The target was the bacterial low molecular weight protein-tyrosine-phosphatase YwlE.

Target sequence: MNFLFICSKNQWRSPTAERIFGSHIGIHTRSAGTSRNARHSVNHADIEWADLIFVMEHKHKKHLAQYFGNLLSTKTVIVLDISDDYGYMDDELIEILTLSVSPYLPSLEPTT

Starting nanobody (VHH), numbered sequentially along the chain: QWQLVESGGGLVQAGGSLRLSCTASGFDFEYFNMGWYRQTAGNEREWVAFISFRGTATYADSVEGRFTISRDNAKNTVYLQMNSLKPEDTAVYYCAATLNPDPRDTSTHYWGQGTPVTVSS

The two are predicted to dock like this:
Amino acid sequence: MNFLFICSKNQWRSPTAERIFGSHIGIHTRSAGTSRNARHSVNHADIEWADLIFVMEHKHKKHLAQYFGNLLSTKTVIVLDISDDYGYMDDELIEILTLSVSPYLPSLEPTT
Amino acid sequence: QWQLVESGGGLVQAGGSLRLSCTASGFDFEYFNMGWYRQTAGNEREWVAFISFRGTATYADSVEGRFTISRDNAKNTVYLQMNSLKPEDTAVYYCAATLNPDPRDTSTHYWGQGTPVTVSS
């Protein structure tokens, strides 16, 4: 499953999510930002690639709808409600992310 | 490839102690929550103990005060110290890794192969 994490600048929140959930078996992660000044600005290919899109704030969902509307209409977008109060790999950020995203993680049960 | 390898199980008399170990590889252990579960024949796996990536431990009521979970991130290892063992503690003990903070929601757990523990009366 392909998870795309979105914040504004792609510096702290979304790269943290990309790293911790990218360790999960069966998950591939990307992160991007809505700002033109982001480390990686979100593009059409990112939206197409994603199975689930996680945005940190409601304003990010609005941005994606404005710029990617038709493509976005086929995608599930989850708003995590995580404010811009955290640095990269902050322990509190990791805890909040894992609480919010865990319901969407696939089963890890071994196959025969 | 992810691996969880349990060790330290065996036969012990009631009132005795055992220490289980579970060594992990293939994933970023320090950011995962770890748990111990046990299973008897014909029953579902039962949660025993859980330790968050931050080191916060929680226990099932049946083992609280007798069992202690701990982790050593430098060794990629989680431990279960089992004291005051009772015959009803007899089971196969499984180590599990998960990002999910709820120990009772096992849908995303990665499981070890288990280590048998027998407590004789």

All structures and binding effects described here were computed, and none has been checked by experiment.

## Design 1: R54→D

R54→D, in CDR2, was predicted to weaken binding greatly relative to the starting nanobody, which served as the first baseline. R54 had rested against target E95 and formed a salt bridge with it, whereas the aspartate variant could not be placed reliably on the target. Reversing the charge probably exchanged an attraction for repulsion between two carboxylates. Arginine was kept.

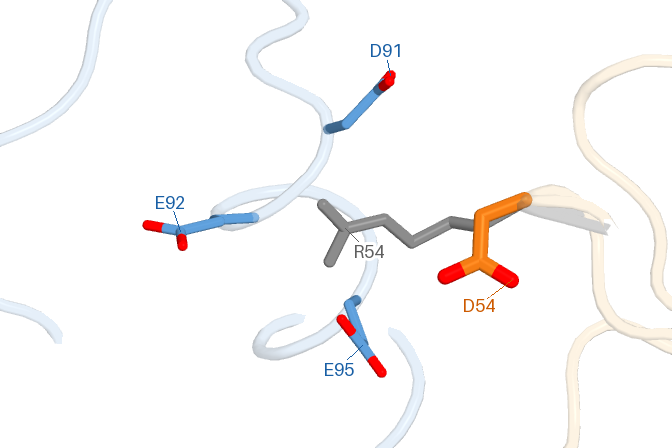
R54→D overlaid on the earlier design's pose near target D91, E92 and E95, with the old side chain in gray, the new one in orange and target residues in blue. In every panel, a dashed line is a polar contact in that particular model; the text counts only contacts that most of the models share.

## Design 2: N100→D

The CDR3 mutation N100→D had a strongly negative predicted effect. In the baseline, N100 lay against target S102; with aspartate, no dependable complex emerged. The two side chains are almost the same shape, so the likely cause was chemical: aspartate lacks the amide's hydrogen bond donor and carries a charge that is costly to shield from water. The baseline was unchanged.

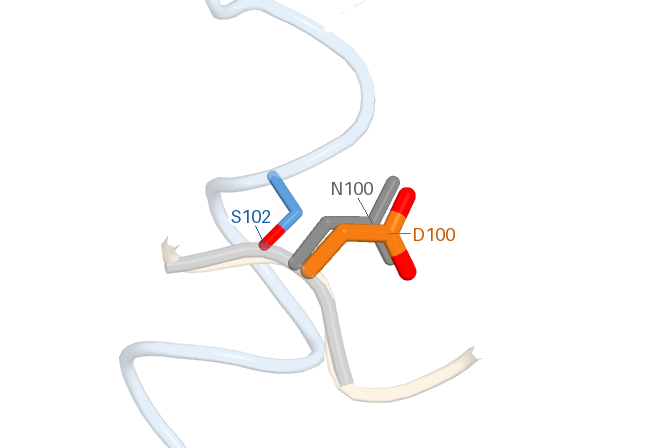
The binder's N100→D mutation beside target S102.

## Design 3: F32→L

With F32→L in CDR1, predicted affinity was lower. The phenylalanine ring had packed against target S23, and the leucine variant's position on the target was uncertain. Leucine is also hydrophobic, but it is smaller and branched, which suggested that this contact benefited from the reach or flat face of the ring. F32 stayed.

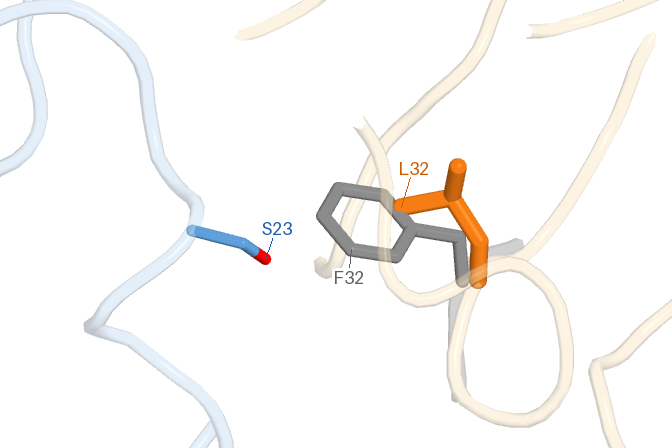
F32→L shown with target S23.

## Design 4: T108→M

The design carrying T108→M in CDR3 was expected to be a much weaker binder. T108 had sat against target L105, but the methionine variant gave no trustworthy binding arrangement. Although a neighboring leucine might seem to invite a larger hydrophobic partner, there may have been too little room for methionine's long side chain. The mutation was dropped.

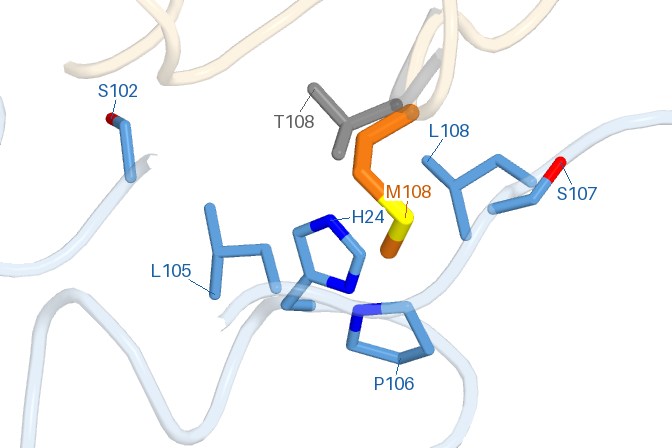
T108→M overlaid on the earlier design's pose, with target H24, S102 and L105 through L108.

## Design 5: T108→Y

Predicted affinity was far lower with T108→Y. Where threonine had made a defined contact with target L105, tyrosine left the complex too uncertain to interpret. A rigid aromatic ring and a flexible methionine had now fared similarly, pointing to their added bulk as the probable difficulty. The baseline kept threonine.

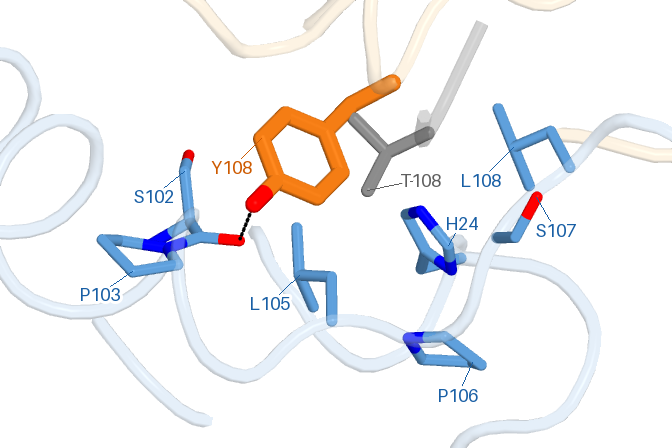
T108→Y among target residues including H24, S102, L105 and L108.

## Design 6: Y110→Q

Y110→Q, in CDR3, left predicted affinity about the same. Tyrosine had packed against target I25, while glutamine only grazed target I25 and L108. The binder's framework residue W2 also lost its contact with I25. The thinner packing carried no evident cost, so this patch may have contributed little to the interaction. The mutation was not adopted.

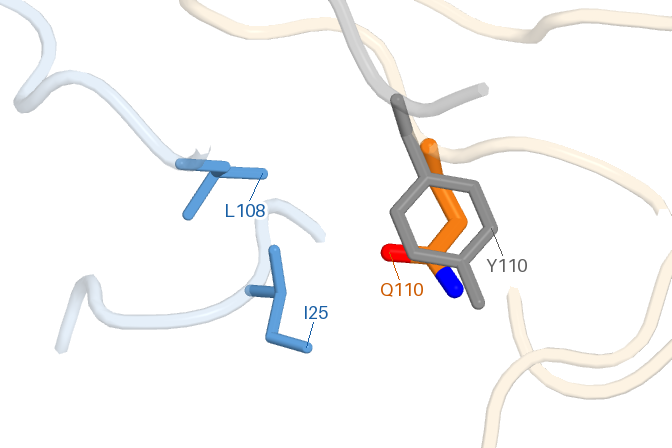
Y110→Q next to target I25 and L108.

## Design 7: Y110→F

The predicted effect of Y110→F was neutral. Phenylalanine lay against target I25 just as tyrosine had. Because this substitution removes only the hydroxyl group, it suggested that the hydroxyl neither helped nor hindered much beside this hydrophobic target residue. Y110 remained in the baseline.

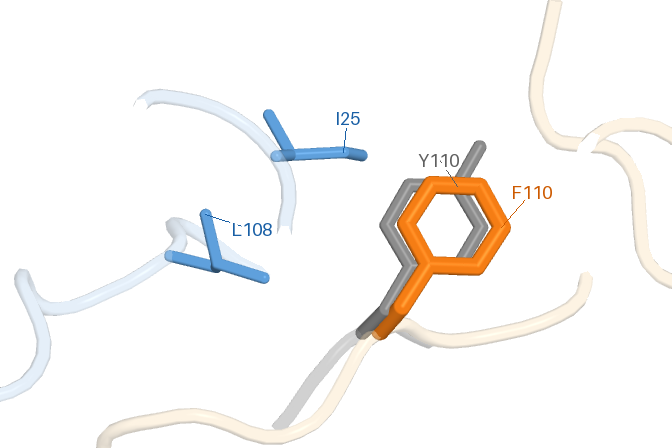
Y110→F with target I25 and L108.

## Design 8: N33→Y

N33→Y, in CDR1, was predicted to strengthen binding. Asparagine had made no consistent contact with the target, whereas tyrosine packed against T98 on a target helix and formed a hydrogen bond with it. The longer side chain apparently spanned a gap. Threonine offers both a methyl group and a hydroxyl, making it a suitable partner for tyrosine's ring and polar tip. This design became the baseline.

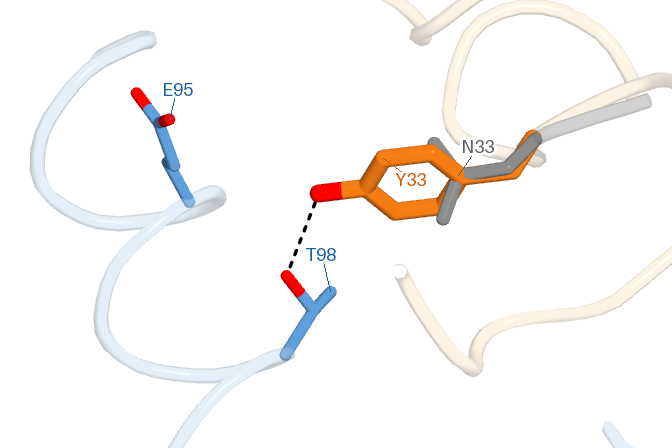
N33→Y alongside target E95 and T98.

## Design 9: F27→N

Added to the baseline carrying Y33, F27→N in CDR1 made little difference to predicted binding. F27 had only brushed target S23, and asparagine made no lasting contact.

Elsewhere, binder T108 gained packing against target H24, while binder Y110 gained a hydrogen bond to the backbone of target I25 and a contact with target L108. In exchange, binder W2 lost its packing against target H24 and I25, and binder L99 lost its contact with H24. These shifts may have offset one another. F27 was retained.

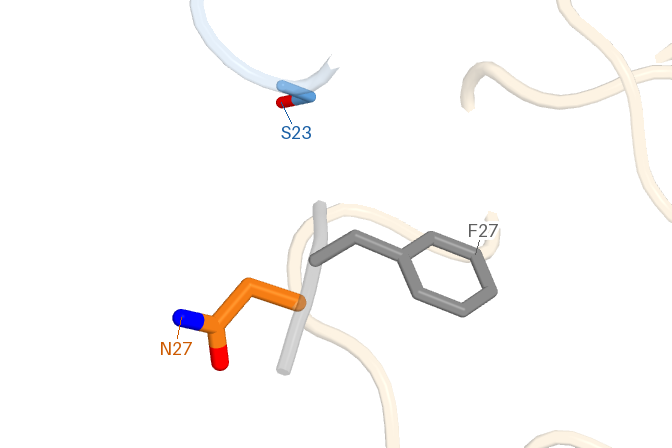
F27→N in the vicinity of target S23.

## Design 10: F27→Y

The F27→Y design was expected to bind about as well as the baseline. Tyrosine did not maintain phenylalanine's faint contact with target S23. Binder Y110 picked up packing against target L108, while binder W2 lost its contact with target H24. Both a small amide and a polar aromatic had been tolerated, suggesting that position 27 was peripheral. The baseline stood.

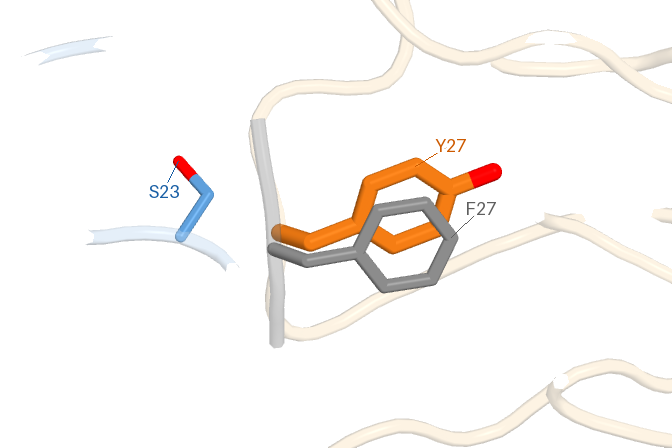
F27→Y drawn with target S23.

## Design 11: N100→D

N100→D, this time in the presence of Y33, was predicted to weaken binding sharply. Asparagine had still been lying against target S102, and the aspartate variant again lacked a reliable placement. The added contact in CDR1 evidently could not compensate for what was probably an unfavorable charge in CDR3. N100 was kept.

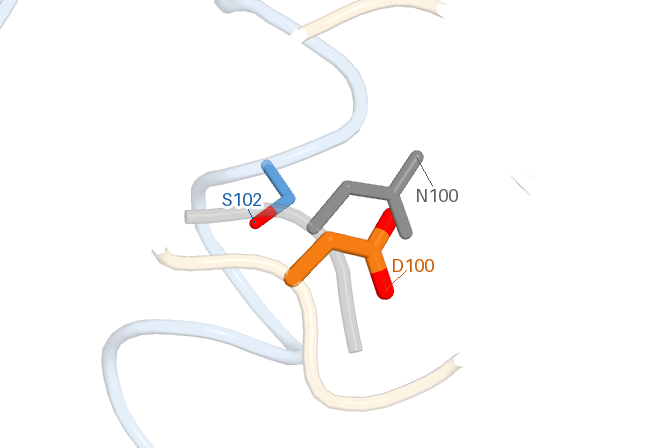
N100→D and the target residue S102.

## Design 12: T108→S

T108→S had a positive predicted effect. Both threonine and serine packed against target L105, so the contacts alone did not explain the gain. Serine keeps the hydroxyl but lacks threonine's methyl branch, and may have fitted a tight space more easily. That reading agreed with the results for methionine and tyrosine. S108 joined Y33 in the baseline.

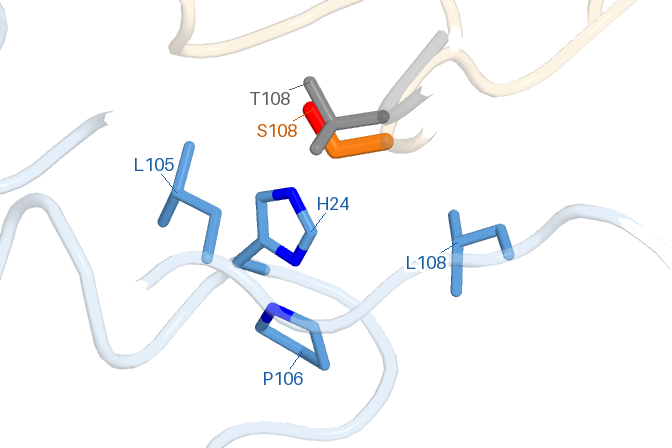
T108→S with target H24, L105, P106 and L108.

## Design 13: S108→N

S108→N lowered predicted affinity relative to the new baseline. Asparagine still met target L105, as serine had, so no lost contact accounted for the decline. Its larger amide group was plausibly harder to accommodate beside the leucine, in keeping with a preference for small side chains here. Serine stayed.

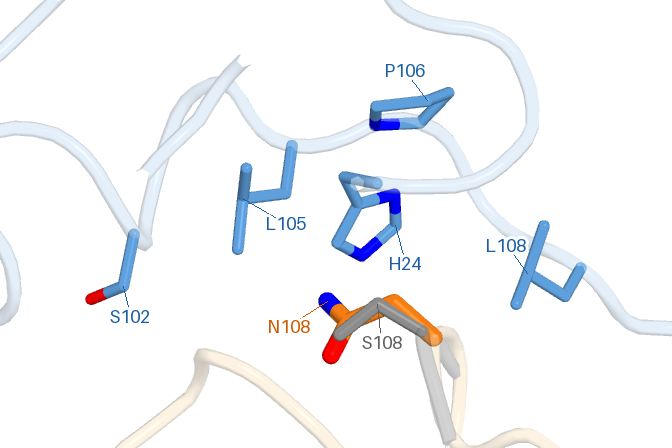
S108→N amid target H24, S102, L105, P106 and L108.

## Design 14: T106→I

Predicted affinity was essentially unchanged by T106→I in CDR3. Threonine had made only glancing contact with target E109, and isoleucine found no steady partner. Extra hydrophobic surface generally helps when it can be buried against something, and this position appeared to offer no such opportunity. The mutation was not carried forward.

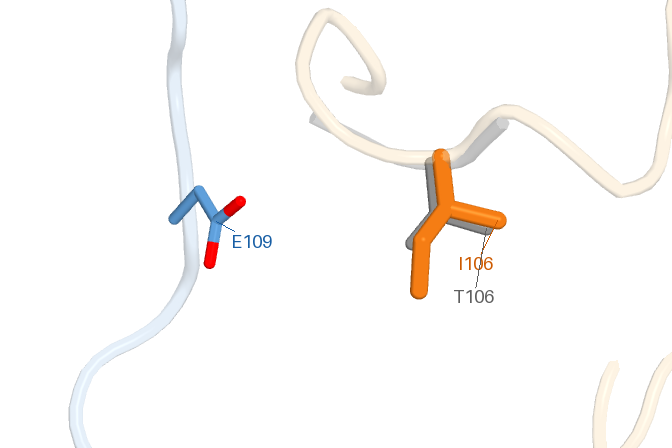
T106→I near target E109.

## Design 15: S108→E

With S108→E, the nanobody was expected to be a far weaker binder. Serine had nestled against target L105, but no convincing complex was obtained with glutamate. This mutation added length at a seemingly crowded position and also put a charge beside a hydrophobic residue. Either could have contributed, and the baseline retained S108.

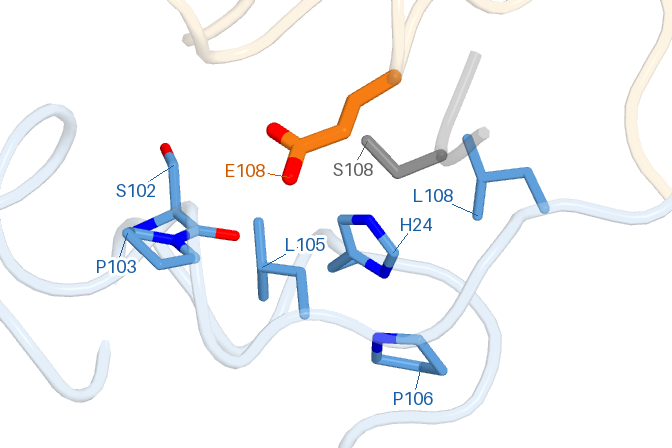
S108→E with target residues including H24, S102, L105 and L108.

## Design 16: D28→G

The predicted effect of D28→G, in CDR1, was large and negative. D28 had formed a salt bridge with target R19, while the glycine variant's binding geometry remained unresolved. Glycine has no side chain to pair with the arginine, and its backbone freedom may also have loosened the loop carrying binder Y31, F32 and Y33. Aspartate was kept.

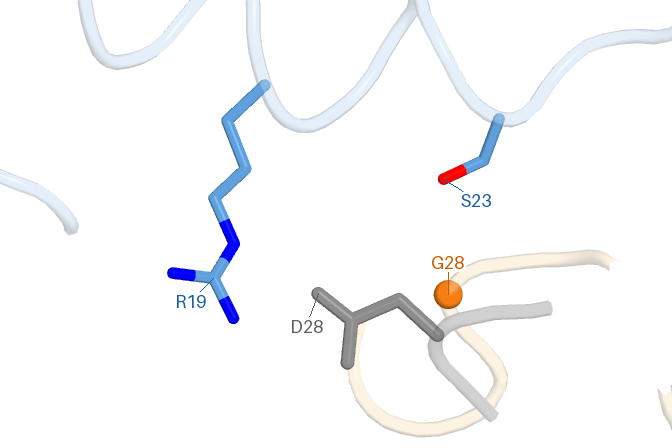
D28→G beside target R19 and S23.

## Design 17: Y31→L

Y31→L, also in CDR1, was predicted to weaken binding. In the baseline, tyrosine packed against a hydrophobic patch formed by target I20, M89 and I94. Leucine only skimmed target R19, I20, S23 and M89, and no longer reached I94. Binder D28 gained a hydrogen bond to target S23, but this apparently did not make up for the ring's broader coverage. Y31 remained.

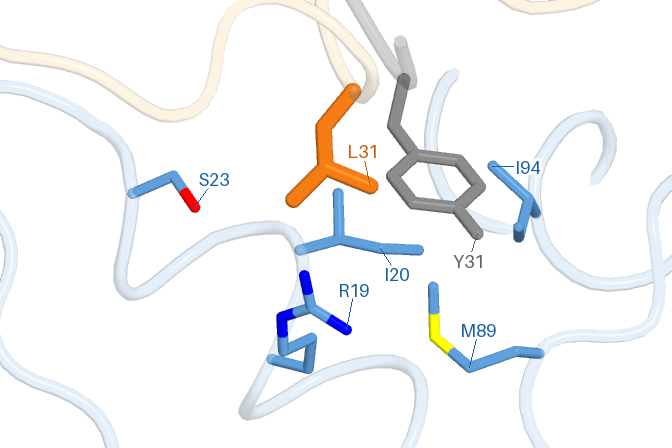
Y31→L with target R19, I20, S23, M89 and I94.

## Design 18: S107→P

Predicted affinity was higher with S107→P in CDR3. The binder's serine had used its backbone to hydrogen bond with target S107 and with the backbone of target L108. Proline preserved those bonds and added packing against target S107. Farther away, the backbone of binder D28 gained a hydrogen bond to target S23, and binder F32 gained contact with target H24.

Proline's ring restricts the backbone, so it may have steadied the loop in a suitable shape as well as supplying new contact surface. P107 entered the baseline alongside Y33 and S108.

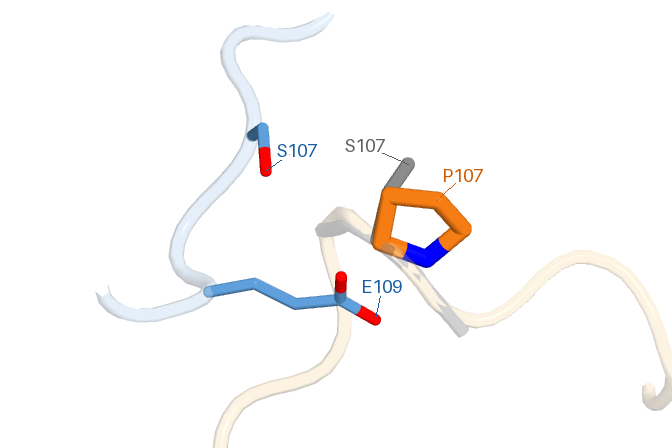
The binder's S107→P mutation with target S107 and E109.

## Design 19: D28→F

D28→F gave a design expected to be a weaker binder. Phenylalanine packed against target S23, but the salt bridge to target R19 and the backbone hydrogen bond to S23 were gone. Binder F32 also lost its packing against target S23 and H24. Together with the glycine result, this suggested that an acidic partner for R19 was worth more than added bulk. The mutation was discarded.

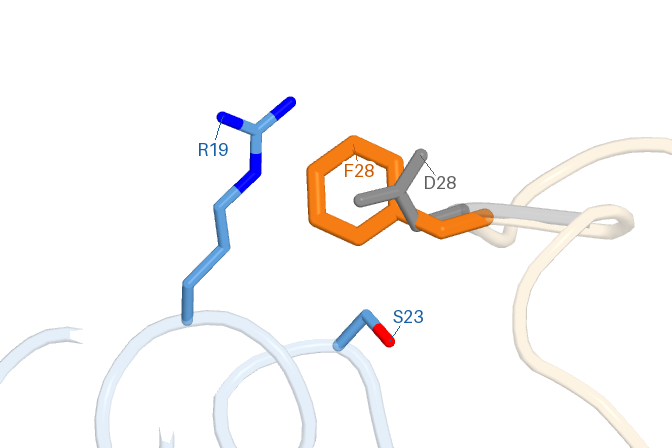
D28→F shown with target R19 and S23.

## The final design

The best design was design 18, which carried N33→Y + S107→P + T108→S. Its predicted affinity was much higher than that of the starting nanobody, and its interface was modeled with confidence.

Final sequence: QWQLVESGGGLVQAGGSLRLSCTASGFDFEYFYMGWYRQTAGNEREWVAFISFRGTATYADSVEGRFTISRDNAKNTVYLQMNSLKPEDTAVYYCAATLNPDPRDTPSHYWGQGTPVTVSS

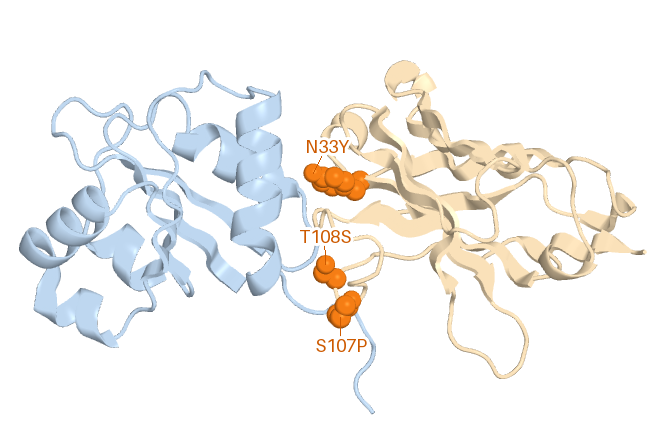
The whole final complex, with the target in pale blue, the binder in pale orange and side chains that differ from the start as orange spheres.

## What the predictions favored

The predictions favored complementary charges, with binder D28 paired to target R19 and binder R54 to target E95. They also favored aromatic side chains in CDR1: Y31 over target I20, M89 and I94, F32 against target S23 and H24, and Y33 reaching target T98 with both packing and a hydrogen bond. In CDR3, the preferred residues were a neutral asparagine at 100 beside target S102, a proline at 107 that kept the backbone bonds to the target loop, and a small serine at 108 against target L105.

Binder W2, F53, L99 and P101 also contacted the target but were never varied, so their preferences remained unknown. Positions 27, 106 and 110 tolerated the substitutions tried without a predicted gain. On the modeled evidence, the changes to avoid were a negative charge at 54, 100 or 108, loss of the acid at 28, leucine in place of the rings at 31 or 32, and added bulk at 108.